# Designing a nanobody against a Hyphomicrobiales cupin

The target is a cupin from Hyphomicrobiales.

Target sequence: MQVAATNGATDLCIFEQWVDPATGAPTHSHTVEEVLTVVAGEAEMWIENNRAVLTAGQSIIIPAHRKHGFRNLGTALLHVHAVLASPIFEASFDGAAEPVRRWVS

Starting nanobody, numbered sequentially rather than by an antibody scheme: EVQLVESGGGLVQPGGSLRLSCAASGFTFSYSGMSWVRQAPGKGLEWVSYINNFFGYTNYADSVKGRFTISRDNSKNTLYLQMNSLRAEDTASYYCARGDYFNNRYDVWGQGTLVTVSS

Computed backbone of the complex, before any changes:
Amino acid sequence: MQVAATNGATDLCIFEQWVDPATGAPTHSHTVEEVLTVVAGEAEMWIENNRAVLTAGQSIIIPAHRKHGFRNLGTALLHVHAVLASPIFEASFDGAAEPVRRWVS
Amino acid sequence: EVQLVESGGGLVQPGGSLRLSCAASGFTFSYSGMSWVRQAPGKGLEWVSYINNFFGYTNYADSVKGRFTISRDNSKNTLYLQMNSLRAEDTASYYCARGDYFNNRYDVWGQGTLVTVSS
Repeated sequence: MQVAATNGATDLCIFEQWVDPATGAPTHSHTVEEVLTVVAGEAEMWIENNRAVLTAGQSIIIPAHRKHGFRNLGTALLHVHAVLASPIFEASFDGAAEPVRRWVS
Repeated sequence: EVQLVESGGGLVQPGGSLRLSCAASGFTFSYSGMSWVRQAPGKGLEWVSYINNFFGYTNYADSVKGRFTISRDNSKNTLYLQMNSLRAEDTASYYCARGDYFNNRYDVWGQGTLVTVSS
């Protein structure tokens, strides 16, 4: 499931990920706020130096510009849902010269 | 059975290029981040590059930045490494690997493909 500029969104980007054990999203930031929800499984999520374990039904608000990431902490498939306050996905990863963008019209 | 099979290695002149491929099977490729790791003759393992399963995030060892490009085609279950401006020190067996990028611990490895950079 995907909502973004490519299919008519003007303000929000919504997408899902399925993530194998011991993988995830390395530390990065967005220029906008994100809500990240665990739909199934168990994730370690961090914002700067603070970390938490989230399980199904739990959400975390990631303020704009804050460095964060997550990894699948469990032994089963992790299913996450994300909402960004922008019609495209854009992320600045540590060590990368340019941001990564998805779903740009 | 989970498998990774590398190909594309060979003998190449300094300054030359090669593209390595890694065919994945037995798991959902699009769910896993993937790495290239190399081992020069008589040396230990050296991580080369990583590509995330979803965001298109890539990262490289300092020794290969600007010369190597990691990519993937999830519709073909294939990982790639484009190697340009090759040097003698790039001579190694190159392995694709799946596993814990955050702790540099990999649970699935290919057999490796040998790259020799020599005049």

All structures and binding effects here are computed, and only experiments could confirm them.

## The CDR1 and CDR3 loops

Problem: How does the mutation Y31F, in CDR1 of the starting nanobody, affect binding?

Solution: Predicted affinity falls. Binder Tyr31 rests against target Trp18 and Leu77 and forms a backbone-to-backbone hydrogen bond with target Asp20. With phenylalanine, the complex cannot be modelled reliably. Only the hydroxyl is removed, so it may matter, although the contacts do not show why.

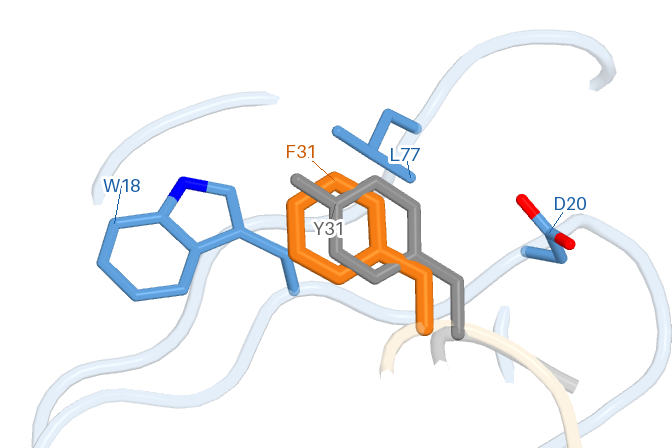
Y31F beside target Trp18, Asp20 and Leu77, with the old side chain gray, the new one orange and target residues blue. Here and below, any dashes link polar atoms that lie close in one sampled model; the description keeps to bonds found in a majority of the models.

Problem: What does G99D do in CDR3 of the starting sequence?

Solution: It is predicted to be harmful. Binder Gly99 only grazes target Ala22, and the aspartate design has no dependable pose. The loop may need glycine's small size or backbone freedom.

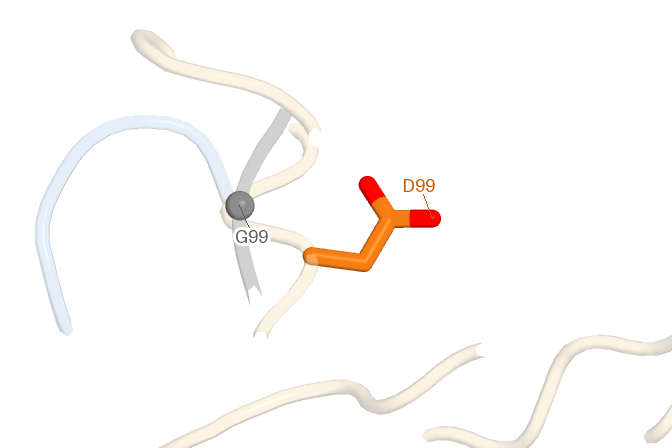
G99D laid onto the parent's pose, with no target residue close enough to draw.

Problem: How does a different ring at position 31, Y31H, compare with the starting tyrosine?

Solution: Predicted affinity decreases, and the binder's placement becomes uncertain. Histidine is smaller and more polar, and may cover target Trp18 and Leu77 less well. Since phenylalanine also loses ground, an aromatic ring alone seems insufficient.

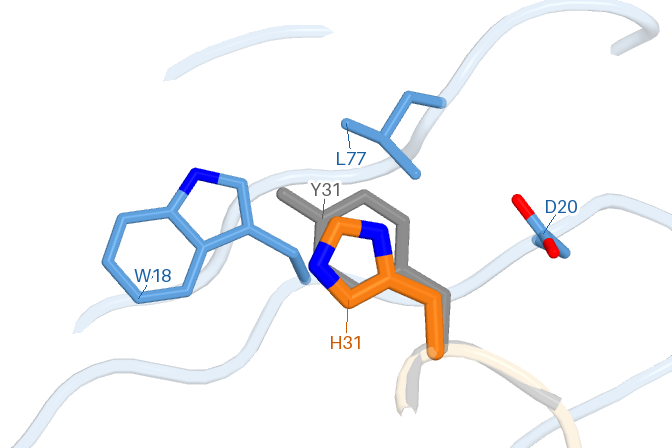
Y31H with target Trp18, Asp20 and Leu77.

## Around the target loop from Asp20 to Pro26

Problem: N52D puts a negative charge into CDR2. What follows?

Solution: Predicted affinity rises, and this design becomes the parent sequence. Binder Asn52 hydrogen-bonds to the backbone of target Gly24, whereas Asp52 makes no persistent contact with the target. That bond is evidently dispensable in the model, but the contacts leave the gain unexplained.

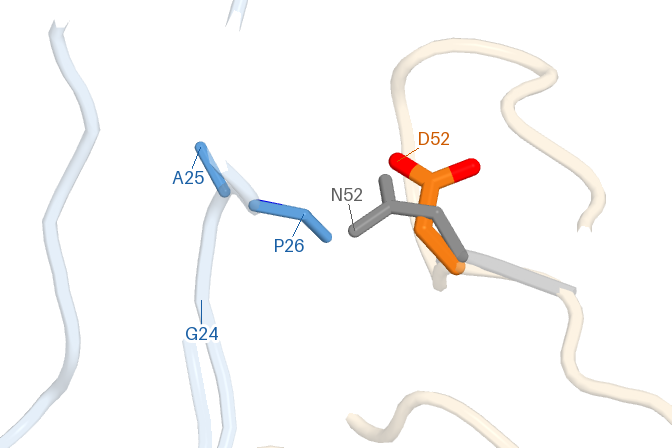
N52D near target Gly24, Ala25 and Pro26.

Problem: With Asp52 in place, what is the effect of N103T in CDR3?

Solution: The mutation is predicted to be harmful in this parent. Binder Asn103 brushes target Arg71, while Thr103 finds no lasting partner. In CDR2, binder Phe54 also stops packing against target Arg102, suggesting a small shift in how the nanobody sits.

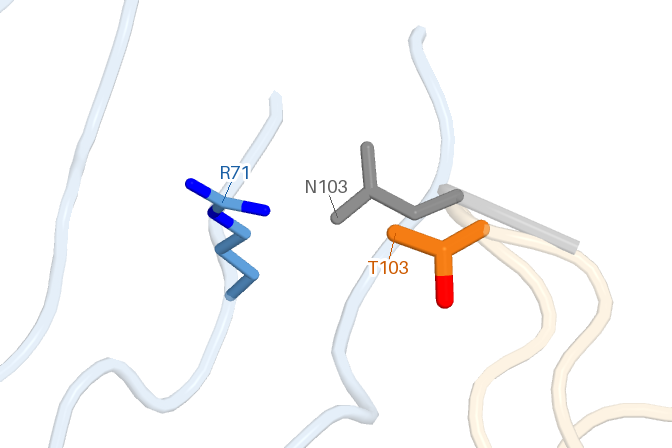
N103T with target Arg71.

## The aromatic side chains of CDR2 and position 32 of CDR1

Problem: Y57W enlarges an aromatic side chain in CDR2. How does the design fare?

Solution: Predicted affinity decreases. Like tyrosine, Trp57 lies against target Pro26 and Phe93, but binder Phe54 loses its packing with target Arg102, and binder Phe55 with target Phe70. The larger ring may keep its own partners at the cost of displacing its neighbours.

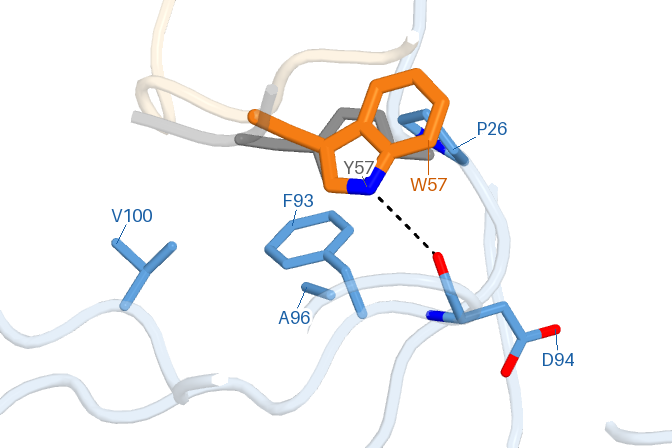
Y57W among target Pro26, Phe93, Asp94, Ala96 and Val100.

Problem: What happens when S32P places a proline in CDR1?

Solution: Predicted affinity falls sharply, and no reliable binding arrangement emerges. Binder Ser32 hydrogen-bonds to target Asp20. Proline has no hydroxyl to offer that acidic residue and also restricts the backbone, and either change could be responsible.

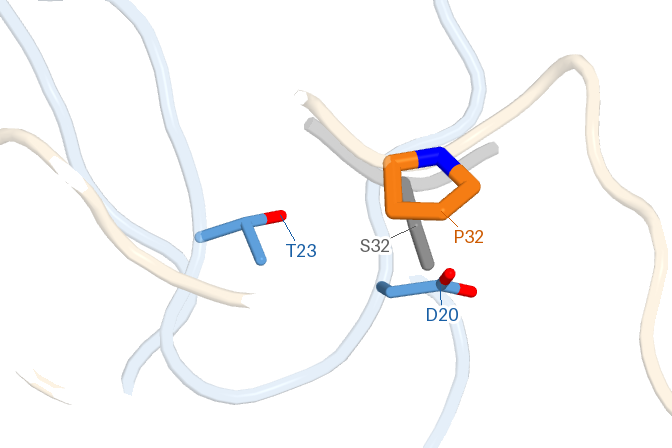
S32P beside target Asp20 and Thr23.

Problem: Y57R exchanges a CDR2 ring for a positive charge. What is the result?

Solution: This mutation is predicted to be very harmful. Binder Tyr57 presents a flat face to target Pro26 and Phe93, both nonpolar. Flexible, charged arginine is probably a poor substitute, and the model cannot settle on a pose.

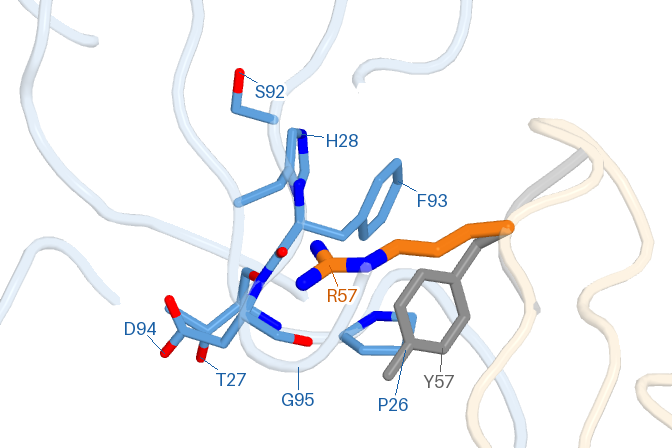
Y57R laid onto the parent's pose, near target Pro26, His28, Phe93 and Asp94.

Problem: F55V keeps a CDR2 position hydrophobic but makes it smaller. How does binding respond?

Solution: Predicted affinity decreases greatly. Binder Phe55 nestles among target Gln17, Ala25, Phe70, Phe89 and Phe93, a patch rich in aromatic rings. The valine design cannot be placed with confidence, probably because a short, branched side chain cannot reach across this patch.

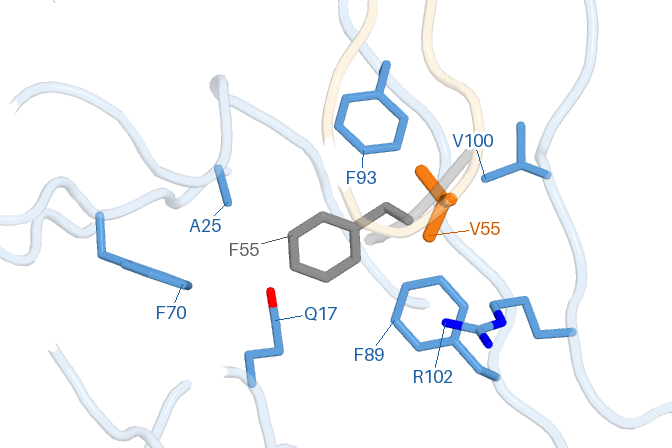
F55V with target Gln17, Ala25, Phe70, Phe89 and Phe93.

Problem: Y57S keeps a hydroxyl on a much shorter side chain. What does that do?

Solution: Predicted affinity falls steeply, and the pose is left in doubt. Serine has little surface to lay against target Pro26 and Phe93. Taken with the arginine and tryptophan designs, this suggests that the position suits an aromatic ring of about tyrosine's size.

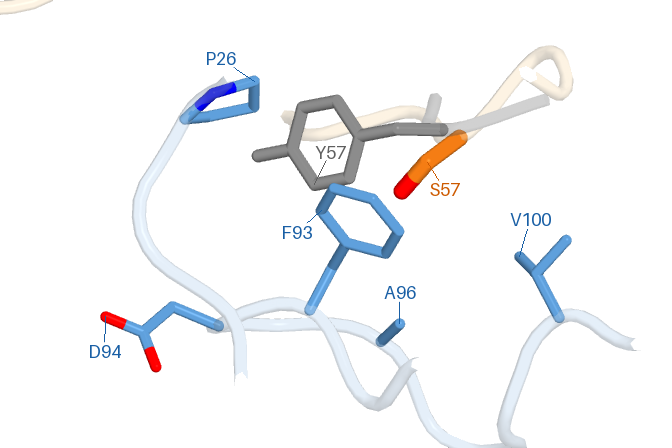
Y57S near target Pro26, Phe93 and Asp94.

## CDR3 and the target loop around Ala22

Problem: D100A removes a negative charge from CDR3. How does it compare with the N52D parent?

Solution: Predicted affinity increases, making N52D + D100A the parent sequence. Binder Asp100 packs against target Ala22 and forms a salt bridge with target Arg71. Ala100 instead makes a backbone-to-backbone hydrogen bond with Ala22.

Nearby, binder Arg98 gains packing and a salt bridge with target Asp20, and binder Asn103 gains a hydrogen bond to the backbone of target Ala22. In exchange, binder Phe55 leaves target Phe70, and binder Phe102 leaves target Thr23 and Arg71. Removing the aspartate seems to let CDR3 settle differently, with new contacts that outweigh those lost.

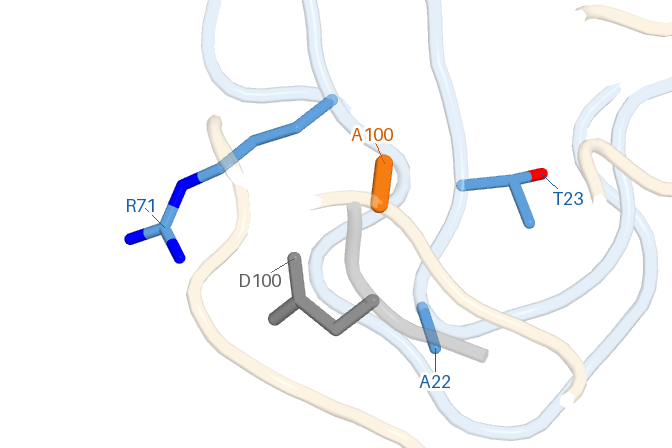
D100A with target Ala22, Thr23 and Arg71.

Problem: In this parent, what comes of R98M at the base of CDR3?

Solution: It is predicted to be strongly harmful. Binder Arg98 both leans on target Asp20 and pairs with its charge. Methionine is long but neutral, and gives no trustworthy model of the complex, which suggests that length cannot replace the salt bridge.

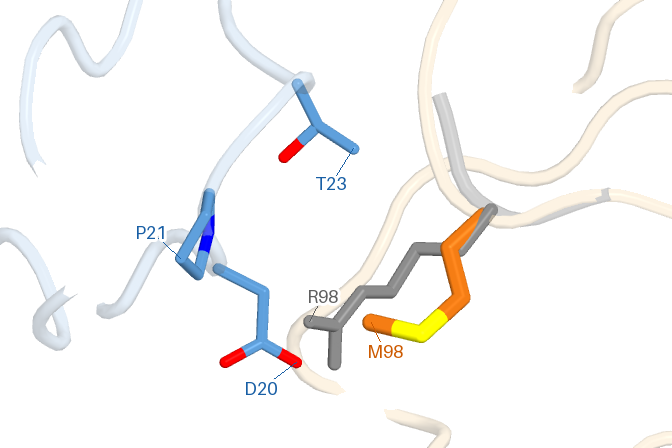
R98M laid onto the parent's pose, with target Asp20, Pro21 and Thr23.

Problem: G99L adds a hydrophobic side chain at the next position. What is its effect?

Solution: Predicted affinity decreases substantially, with no well-defined pose. Binder Gly99 makes only glancing contact with target Ala22 and Thr23. Both leucine and aspartate do worse here, pointing to limited room or a backbone shape that favors glycine.

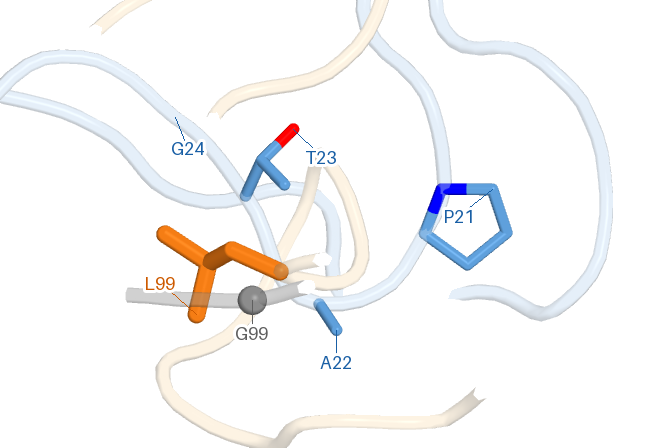
G99L laid onto the parent's pose, beside target Pro21, Ala22, Thr23 and Gly24.

Problem: What does N103T do in the N52D + D100A parent?

Solution: Predicted affinity rises greatly, and N52D + D100A + N103T becomes the parent sequence. Like Asn103, Thr103 hydrogen-bonds to the backbone of target Ala22 and packs against target Ala22 and Arg71. It adds packing with target Thr23 and now bonds to Arg71 through its own backbone. Binder Ala100 loses its backbone bond to Ala22.

The same mutation is predicted to be harmful when Asp100 is present, so its value depends on D100A. Threonine's compact, branched shape probably pays off only once CDR3 lies close to this target loop.

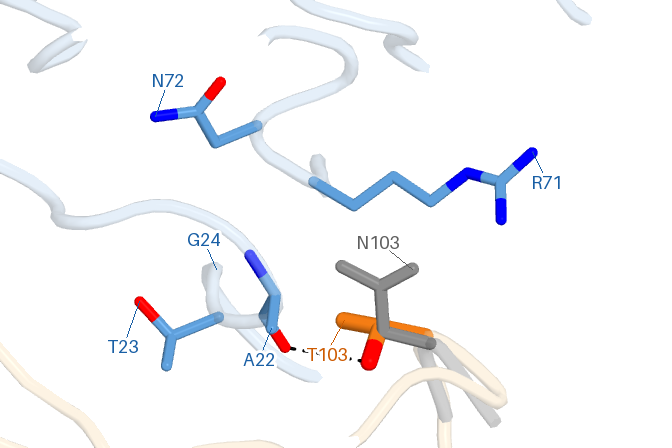
N103T with target Ala22, Thr23, Gly24, Arg71 and Asn72.

## Binder positions near target Asp20 and Gly24

Problem: Y31E makes a CDR1 position acidic. How does the design compare with its parent?

Solution: Predicted affinity falls a long way, and the model finds no convincing placement. Glutamate removes the ring that covers target Trp18 and Leu77, and may also be repelled by target Asp20. Tyrosine remains preferred over every replacement tried.

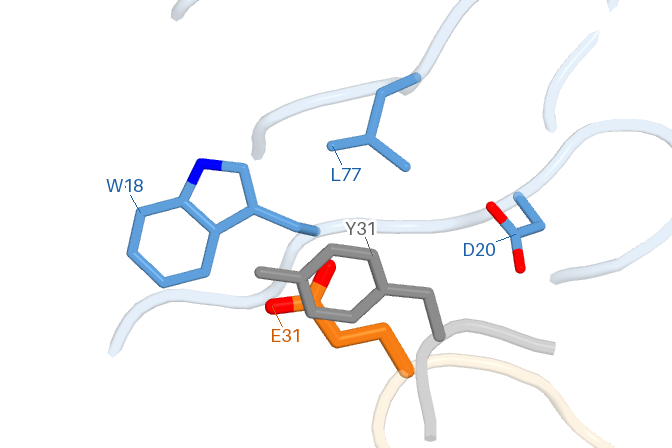
Y31E beside target Trp18, Asp20 and Leu77.

Problem: What is the effect of Y50F, which removes a hydroxyl at the start of CDR2?

Solution: It is predicted to be harmless, with no clear gain, so the parent keeps Tyr50. That tyrosine only skims target Gly24 and Pro26, and Phe50 has no consistent target contact. Binder Phe55 picks up packing with target Pro26, His28 and Ala91, showing that extra contacts need not raise predicted affinity.

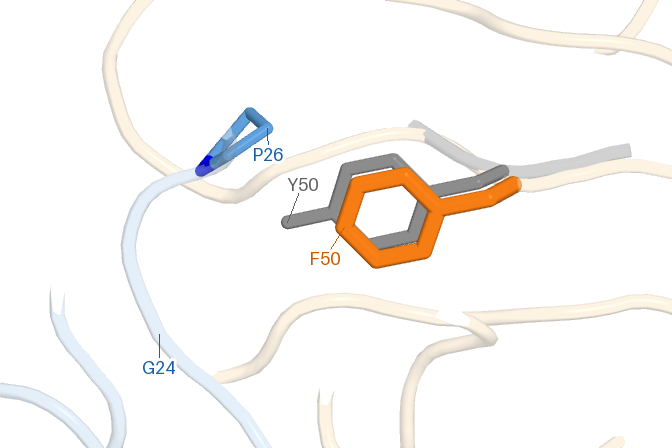
Y50F near target Gly24 and Pro26.

Problem: R98D reverses a charge in CDR3. How does the design respond?

Solution: A large decrease in affinity is predicted, and the pose becomes unreliable. Aspartate cannot reproduce the salt bridge from binder Arg98 to target Asp20 and may repel that residue. Neutral methionine also fares badly, so losing the positive charge may be explanation enough.

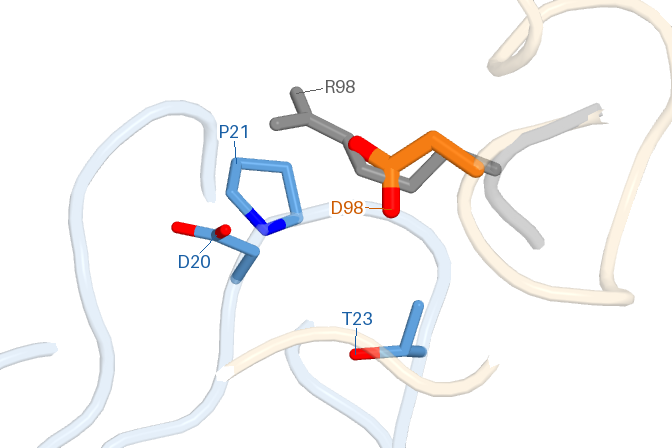
R98D laid onto the parent's pose, with target Asp20, Pro21 and Thr23.

Problem: S32Y moves a CDR1 hydroxyl onto a large ring. What is the outcome?

Solution: The mutation is predicted to be highly harmful, leaving no dependable model of the complex. Binder Ser32 bonds to target Asp20 at short range, and tyrosine probably overshoots and crowds the site. Together with the proline design, this suggests a need for a small hydrogen-bond donor.

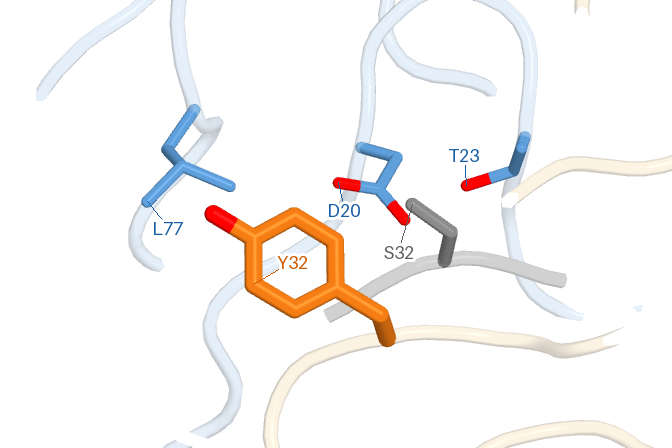
S32Y with target Asp20, Thr23 and Leu77.

## What this target wants from a binder

The best design is N52D + D100A + N103T. Its interface is modelled with confidence, and its predicted affinity is far above that of the starting nanobody.

Final sequence: EVQLVESGGGLVQPGGSLRLSCAASGFTFSYSGMSWVRQAPGKGLEWVSYIDNFFGYTNYADSVKGRFTISRDNSKNTLYLQMNSLRAEDTASYYCARGAYFTNRYDVWGQGTLVTVSS

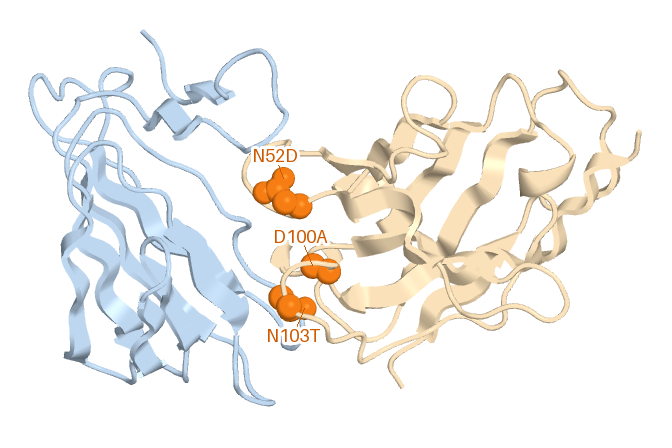
The whole final complex, with the target pale blue, the binder pale orange and side chains that differ from the start as orange spheres.

The predictions favor aromatic side chains over the target's nonpolar surfaces: binder Tyr31 on target Trp18 and Leu77, binder Phe55 on target Ala25, Phe89 and Phe93, and binder Tyr57 on target Pro26 and Phe93. Binder Phe54 also packs against target Phe15, Gln17, Arg102 and Trp103, and binder Phe102 covers target Gly24 to Pro26, though neither is tested by mutation.

At target Asp20, they favor a small donor, binder Ser32, and a positive charge, binder Arg98. Around target Ala22, they favor compact CDR3 residues, Gly99, Ala100 and Thr103, with the threonine helping only alongside Ala100. Binder Arg105 and Asp107, also untested, rest against that same alanine. Aspartate is preferred to asparagine at binder position 52 for unclear reasons, and position 50 accepts tyrosine or phenylalanine.

The changes to avoid, according to the predictions, are replacing binder Tyr31 or Tyr57 even with another ring, shrinking Phe55, putting proline or bulk at position 32, adding a sizeable side chain at 99, and removing the positive charge at 98.